The starting design is a 118-residue nanobody set against the Radical SAM core domain of tRNA-2-methylthio-N(6)-dimethylallyladenosine synthase from Malacoplasma penetrans.

Starting design: EVQLVESGGGVVQPGGSLRLSCAASGFVSDLYDMYWYRQAAGIERELIATIDIMGRTKYVDSVKGRFTISRDNSENTMYLQMNSLRAEDTGLYYCARSLIWTEFYAYWGQGTLVTVSS

Target: RTNNLKGFVNVMYGCDKFCTYCIVPMTRGKIRSRRKEDILDEVHQMISEGYKEVTLIGQNVNSYGIDFDNGENYLFNNLLEDVAKTGIERVRFTTSNPWNFTRSIVDTMKKYPNIMPHIHLPIQSGDETILKKMNRPMKIGDYIDLVDYIRANIPNCSITTDLIVGFPNETKEQFNKTLELYKRIEFDNAFTFIYSKRDGTVAAIIPDEIPLSEKKERLQELNEMVKTFSKK

Numbering runs sequentially along each chain, not by an antibody scheme, and residues belong to the binder unless marked as the target's. The nanobody rests mainly on the target's strands. In CDR1, F27 covers target N189, A190 and F191, while I53 and M54 of CDR2 meet target F8. In CDR3, W101 hydrogen-bonds to target H120 and D162, and Y105 and Y107 lie against target F193. All structures and changes in binding described here are computed, not measured.

## Candidate 1

What does L31M/F104D do to the starting design?

Prediction: The modelled interface deteriorates, so the start remains the parent sequence. L31 rests on target F8, and F104 grazes target R136 and I164. The candidate cannot be placed reliably, leaving each edit's role unknown.

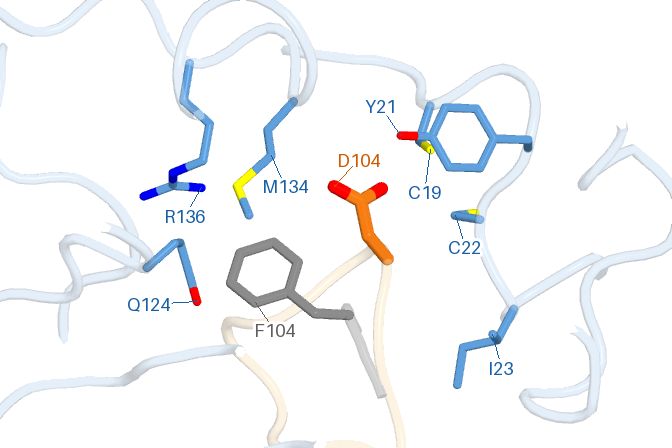
F104D near target Y21, C22 and R136, with the old side chain gray, the new one orange and target residues blue. Dashes in these pictures mark polar contacts in a single prediction; the text goes by what most predictions agree on, which may be fewer bonds.

## Candidate 2

How does T102L/Y105I compare with the parent sequence?

Prediction: It is superior by the score, and both edits carry forward. T102 hardly reaches target D162, whereas leucine fits against target Q124, D162 and F193. I105 keeps tyrosine's contacts with target I164 and F193. The larger side chain at 102 plausibly fills spare room, though neither edit is tested alone.

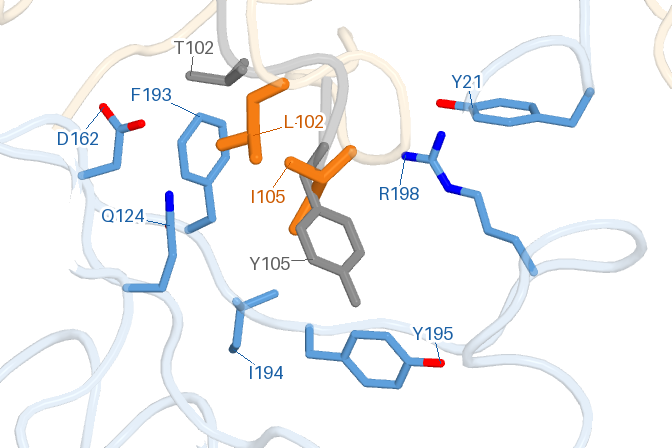
T102L/Y105I with target Q124, D162 and F193.

## Candidate 3

What follows from L99D/E103R/Y107F?

Prediction: The modelled interface deteriorates sharply, and the edits are dropped. No dependable pose emerges, but the chemistry suggests possible costs. Aspartate puts charge where L99 meets target F191 and F193, arginine replaces a hydrogen-bond partner of target Q59, and phenylalanine lacks the hydroxyl that probably links Y107 to the target T192 backbone.

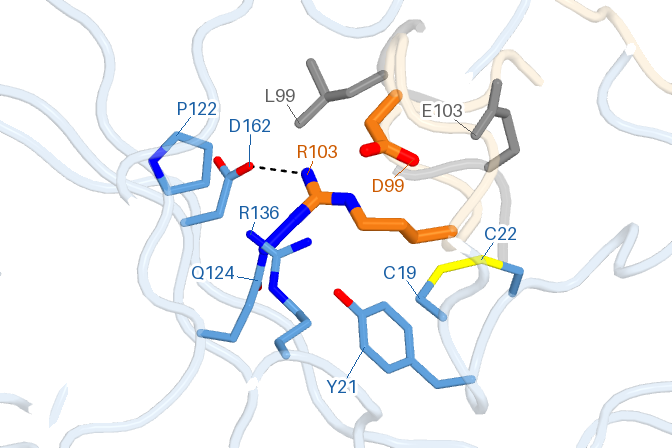
E103R and L99D with target Y21, R136 and D162.

## Candidate 4

Does F27M/K58Y change the ranking?

Prediction: The score is essentially level, and the parent sequence stays. M27 gives up phenylalanine's contacts around target F191. Y58 removes a positive charge near target R28 and leans on target P25. The pose shifts, and gains may offset losses.

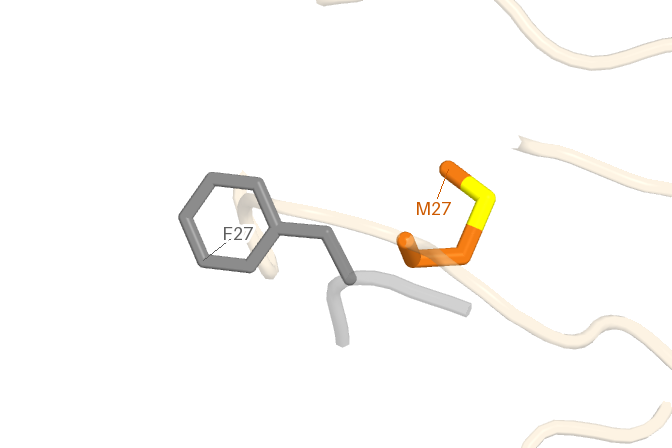
F27M, with the old binder laid onto the new pose and no target residue close enough to draw.

## Candidate 5

How does Y32F/M54Q fare?

Prediction: The modelled interface improves, making this the parent sequence. F32 settles against target F191, which tyrosine only brushes, and Q54 trades contact with target F8 for a hydrogen bond to target N10. Closer ring packing, the pairing of amides, or both could account for the gain.

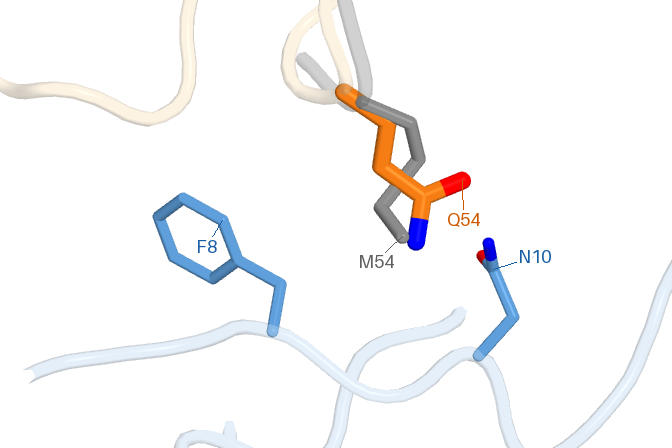
M54Q beside target F8 and N10.

## Candidate 6

What is the effect of S29R/Y35F?

Prediction: The candidate is far inferior by the score and is set aside. R29 loses serine's contact with target F191, and nearby F27 leaves target N189 and A190. F35 touches target V24, as tyrosine does. Bulky arginine may disturb CDR1, but the lost hydroxyl could also matter.

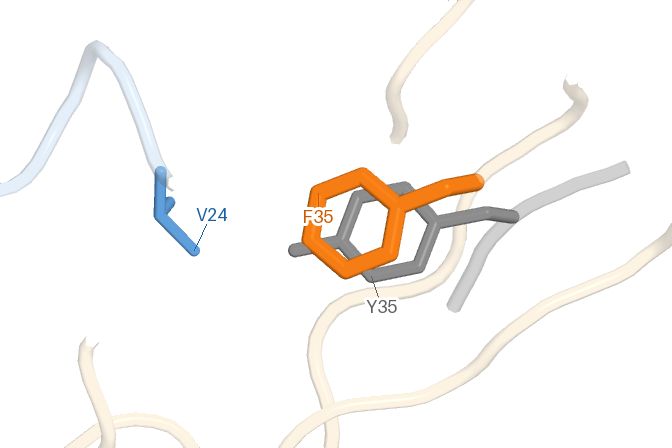
Y35F beside target V24.

## Candidate 7

Where does F104D/I105Y rank?

Prediction: By the score it is far inferior, and the parent sequence stands. F104 lies against target Y21, C22 and I164, and I105 against target I164 and F193. Aspartate may suit that largely nonpolar patch poorly, but there is no trustworthy pose to confirm this.

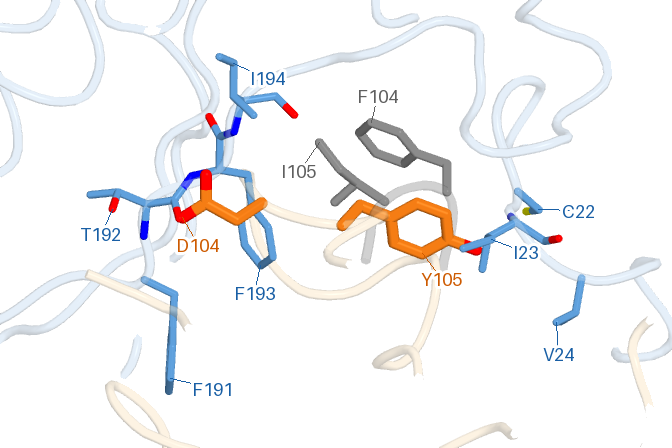
F104D/I105Y laid onto the earlier design's pose, near target C22, I23 and F193.

## Candidate 8

What happens with I53Y/A106W?

Prediction: The modelled interface deteriorates greatly, and neither edit is kept. Y53 stays on target F8 but leaves target I57, and it takes over Q54's hydrogen bond to target N10. W106 merely skims target R198. The larger rings may unsettle their surroundings, since S29 and D30 also lose contacts.

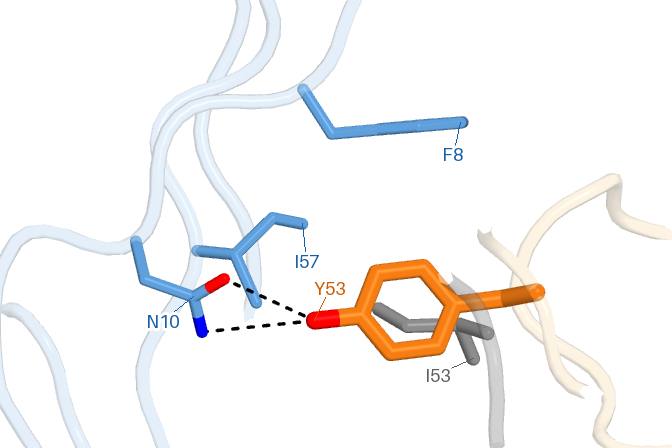
I53Y with target F8, N10 and I57.

## Candidate 9

How does the design respond to W101F/L102A?

Prediction: The result is inferior by the score and is not retained. W101 sits against target T95 and H120 and hydrogen-bonds to target D162. Phenylalanine, lacking the ring NH, lies instead along target I57, G58 and Q59 in a shifted pose. A102 keeps none of leucine's contacts, so either edit could contribute.

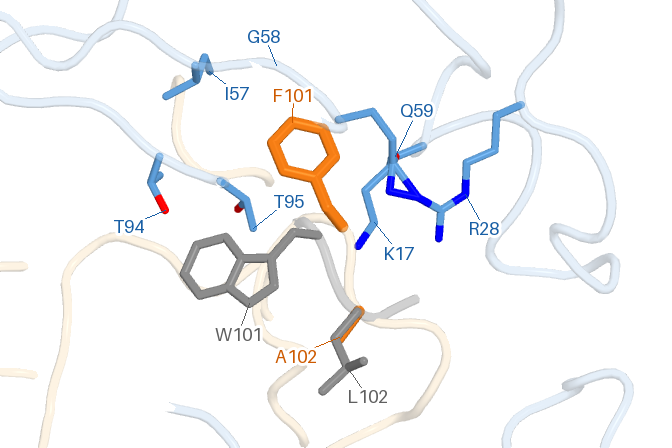
W101F/L102A with target I57, G58, Q59 and T95.

## Candidate 10

What does D33N/F104D/I105Y bring?

Prediction: The modelled interface improves, and all three edits enter the parent sequence. D104 leaves phenylalanine's patch for target R198, making a backbone hydrogen bond, while Y105 adds target Y195 to isoleucine's partners. Only D33N separates this from candidate 7, so it makes the difference in this combination. Its contacts do not explain why: D33 scarcely meets target R28, and N33 has no lasting partner on the target.

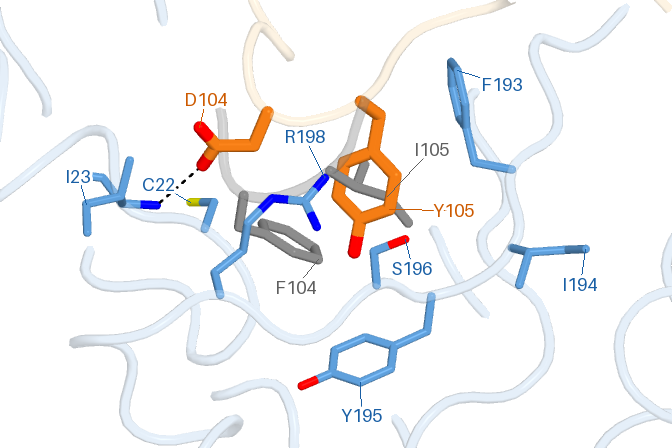
F104D and I105Y with target F193, Y195 and R198.

## Candidate 11

How does F27S/L99V/I100D compare?

Prediction: It is markedly inferior by the score and is discarded. In the parent sequence, F27 spans target T160, N189, A190 and F191, L99 meets target F191 and F193, and I100 meets target I57. Shrinking or charging these side chains probably strips away hydrophobic packing, although the new pose is uncertain.

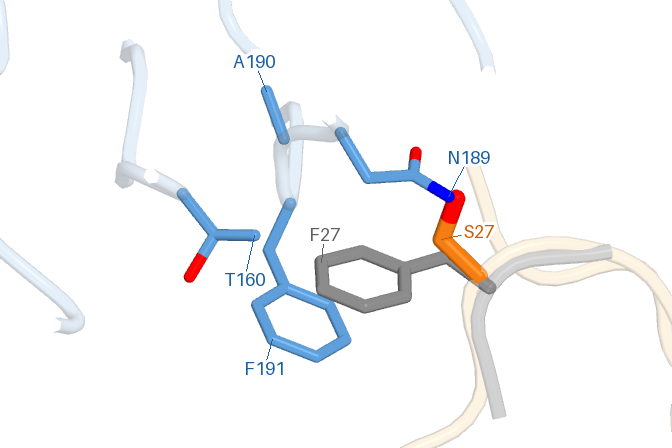
F27S laid onto the earlier design's pose, by target T160, N189, A190 and F191.

## Candidate 12

What comes of V28I/F32Y/W101F?

Prediction: The modelled interface deteriorates steeply, leaving the parent sequence unchanged. Position 28 makes no stable contact either way, and Y32 draws back from target F191. F101 again moves to target I57, G58 and Q59, losing the hydrogen bond to target D162. This repetition suggests that tryptophan matters, without isolating its effect.

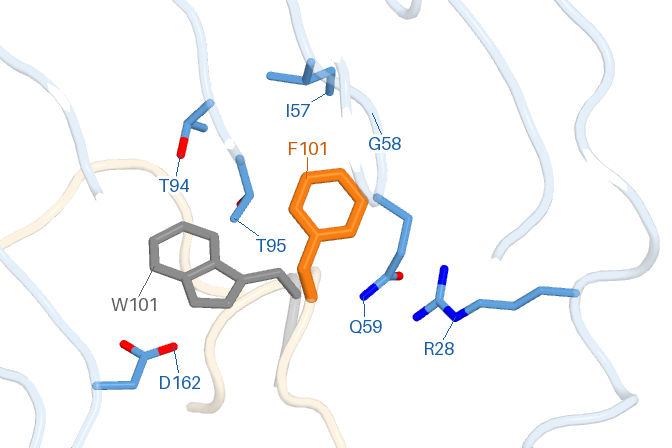
W101F with target I57, Q59, T95 and D162.

## Candidate 13

Where does S29G/Y107V stand?

Prediction: Far inferior by the score, it goes no further. G29 loses a marginal contact with target F191. V107 still touches target F193 but lacks tyrosine's contact with target F191 and its hydrogen bond to the target T192 backbone. Losing that anchor may explain why the pose shifts, though glycine could also loosen CDR1.

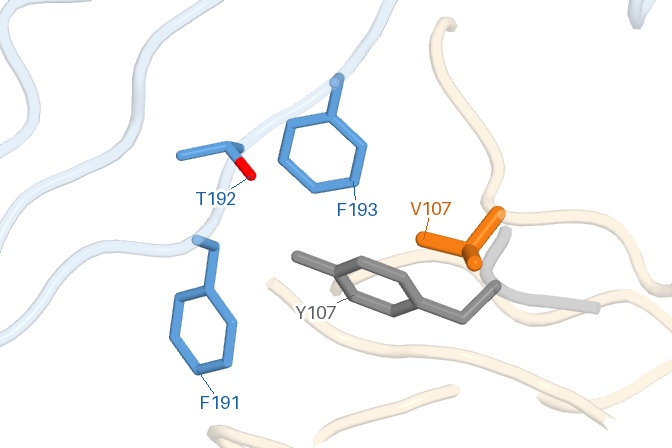
Y107V beside target F191, T192 and F193.

## Candidate 14

What results from G26Y/D104T/Y105E?

Prediction: The modelled interface deteriorates, so the edits are left behind. Y26, like glycine, finds no steady partner. T104 keeps the backbone hydrogen bond to target R198 and meets target Y21, while E105 loses target Y195. The pose shifts and F27 loses target T160 and N189, so the cost may be spread across both loops.

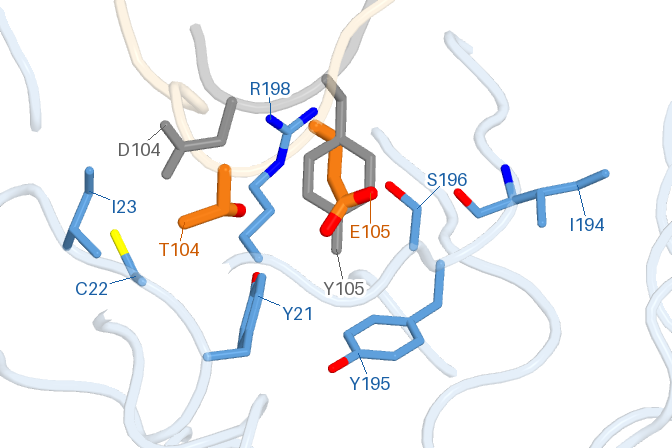
D104T and Y105E with target Y21, Y195 and R198.

## Candidate 15

How does I53V/L102V perform?

Prediction: It is inferior by the score, and the parent sequence holds. V53 only grazes target F8, where isoleucine rests, and V102 loses leucine's contact with target F193. Valine is also hydrophobic but appears too short at one or both sites.

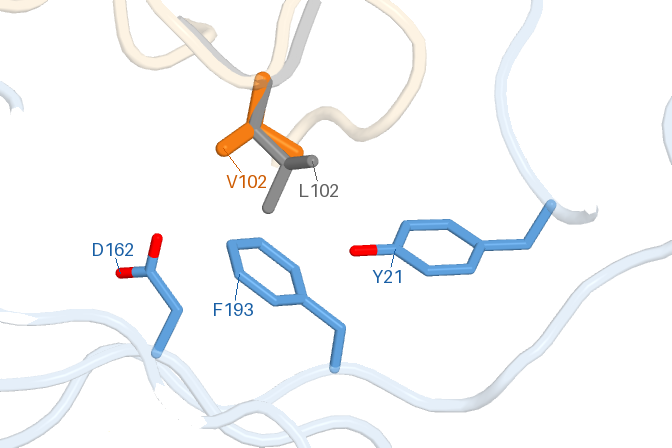
L102V with target Y21, D162 and F193.

## What the target favors

The best design is candidate 10, far superior to the start by the score, with a moderately confident predicted interface. It carries Y32F/D33N/M54Q/T102L/F104D, with position 105 back to tyrosine.

Its sequence: EVQLVESGGGVVQPGGSLRLSCAASGFVSDLFNMYWYRQAAGIERELIATIDIQGRTKYVDSVKGRFTISRDNSENTMYLQMNSLRAEDTGLYYCARSLIWLEDYAYWGQGTLVTVSS

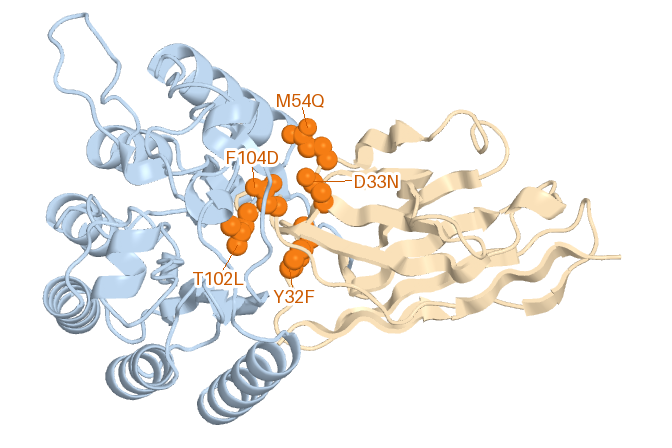
The whole final complex, with the target pale blue, the binder pale orange and side chains that differ from the start as orange spheres.

The predictions favor aromatic and sizeable aliphatic side chains over target F191 and F193, supplied by F27, F32, L99, L102, Y105 and Y107. Isoleucine also serves at 105 in earlier parent sequences. L31, I53 and I100 cover a second hydrophobic patch at target F8 and I57.

They also favor rings that can hydrogen-bond: tryptophan at 101 for target D162, and tyrosine at 107 for the target T192 backbone. Acidic D30 and E103 form modelled salt bridges with target K6 and R28, respectively. Aspartate at 104, beside target R198, is favored only with N33 among the combinations tried.

Because the edits come in groups, the cautions are inferences. The predictions weigh against shrinking or charging the side chains on the two hydrophobic patches, replacing W101 or Y107, and adding bulk at 29 or 53.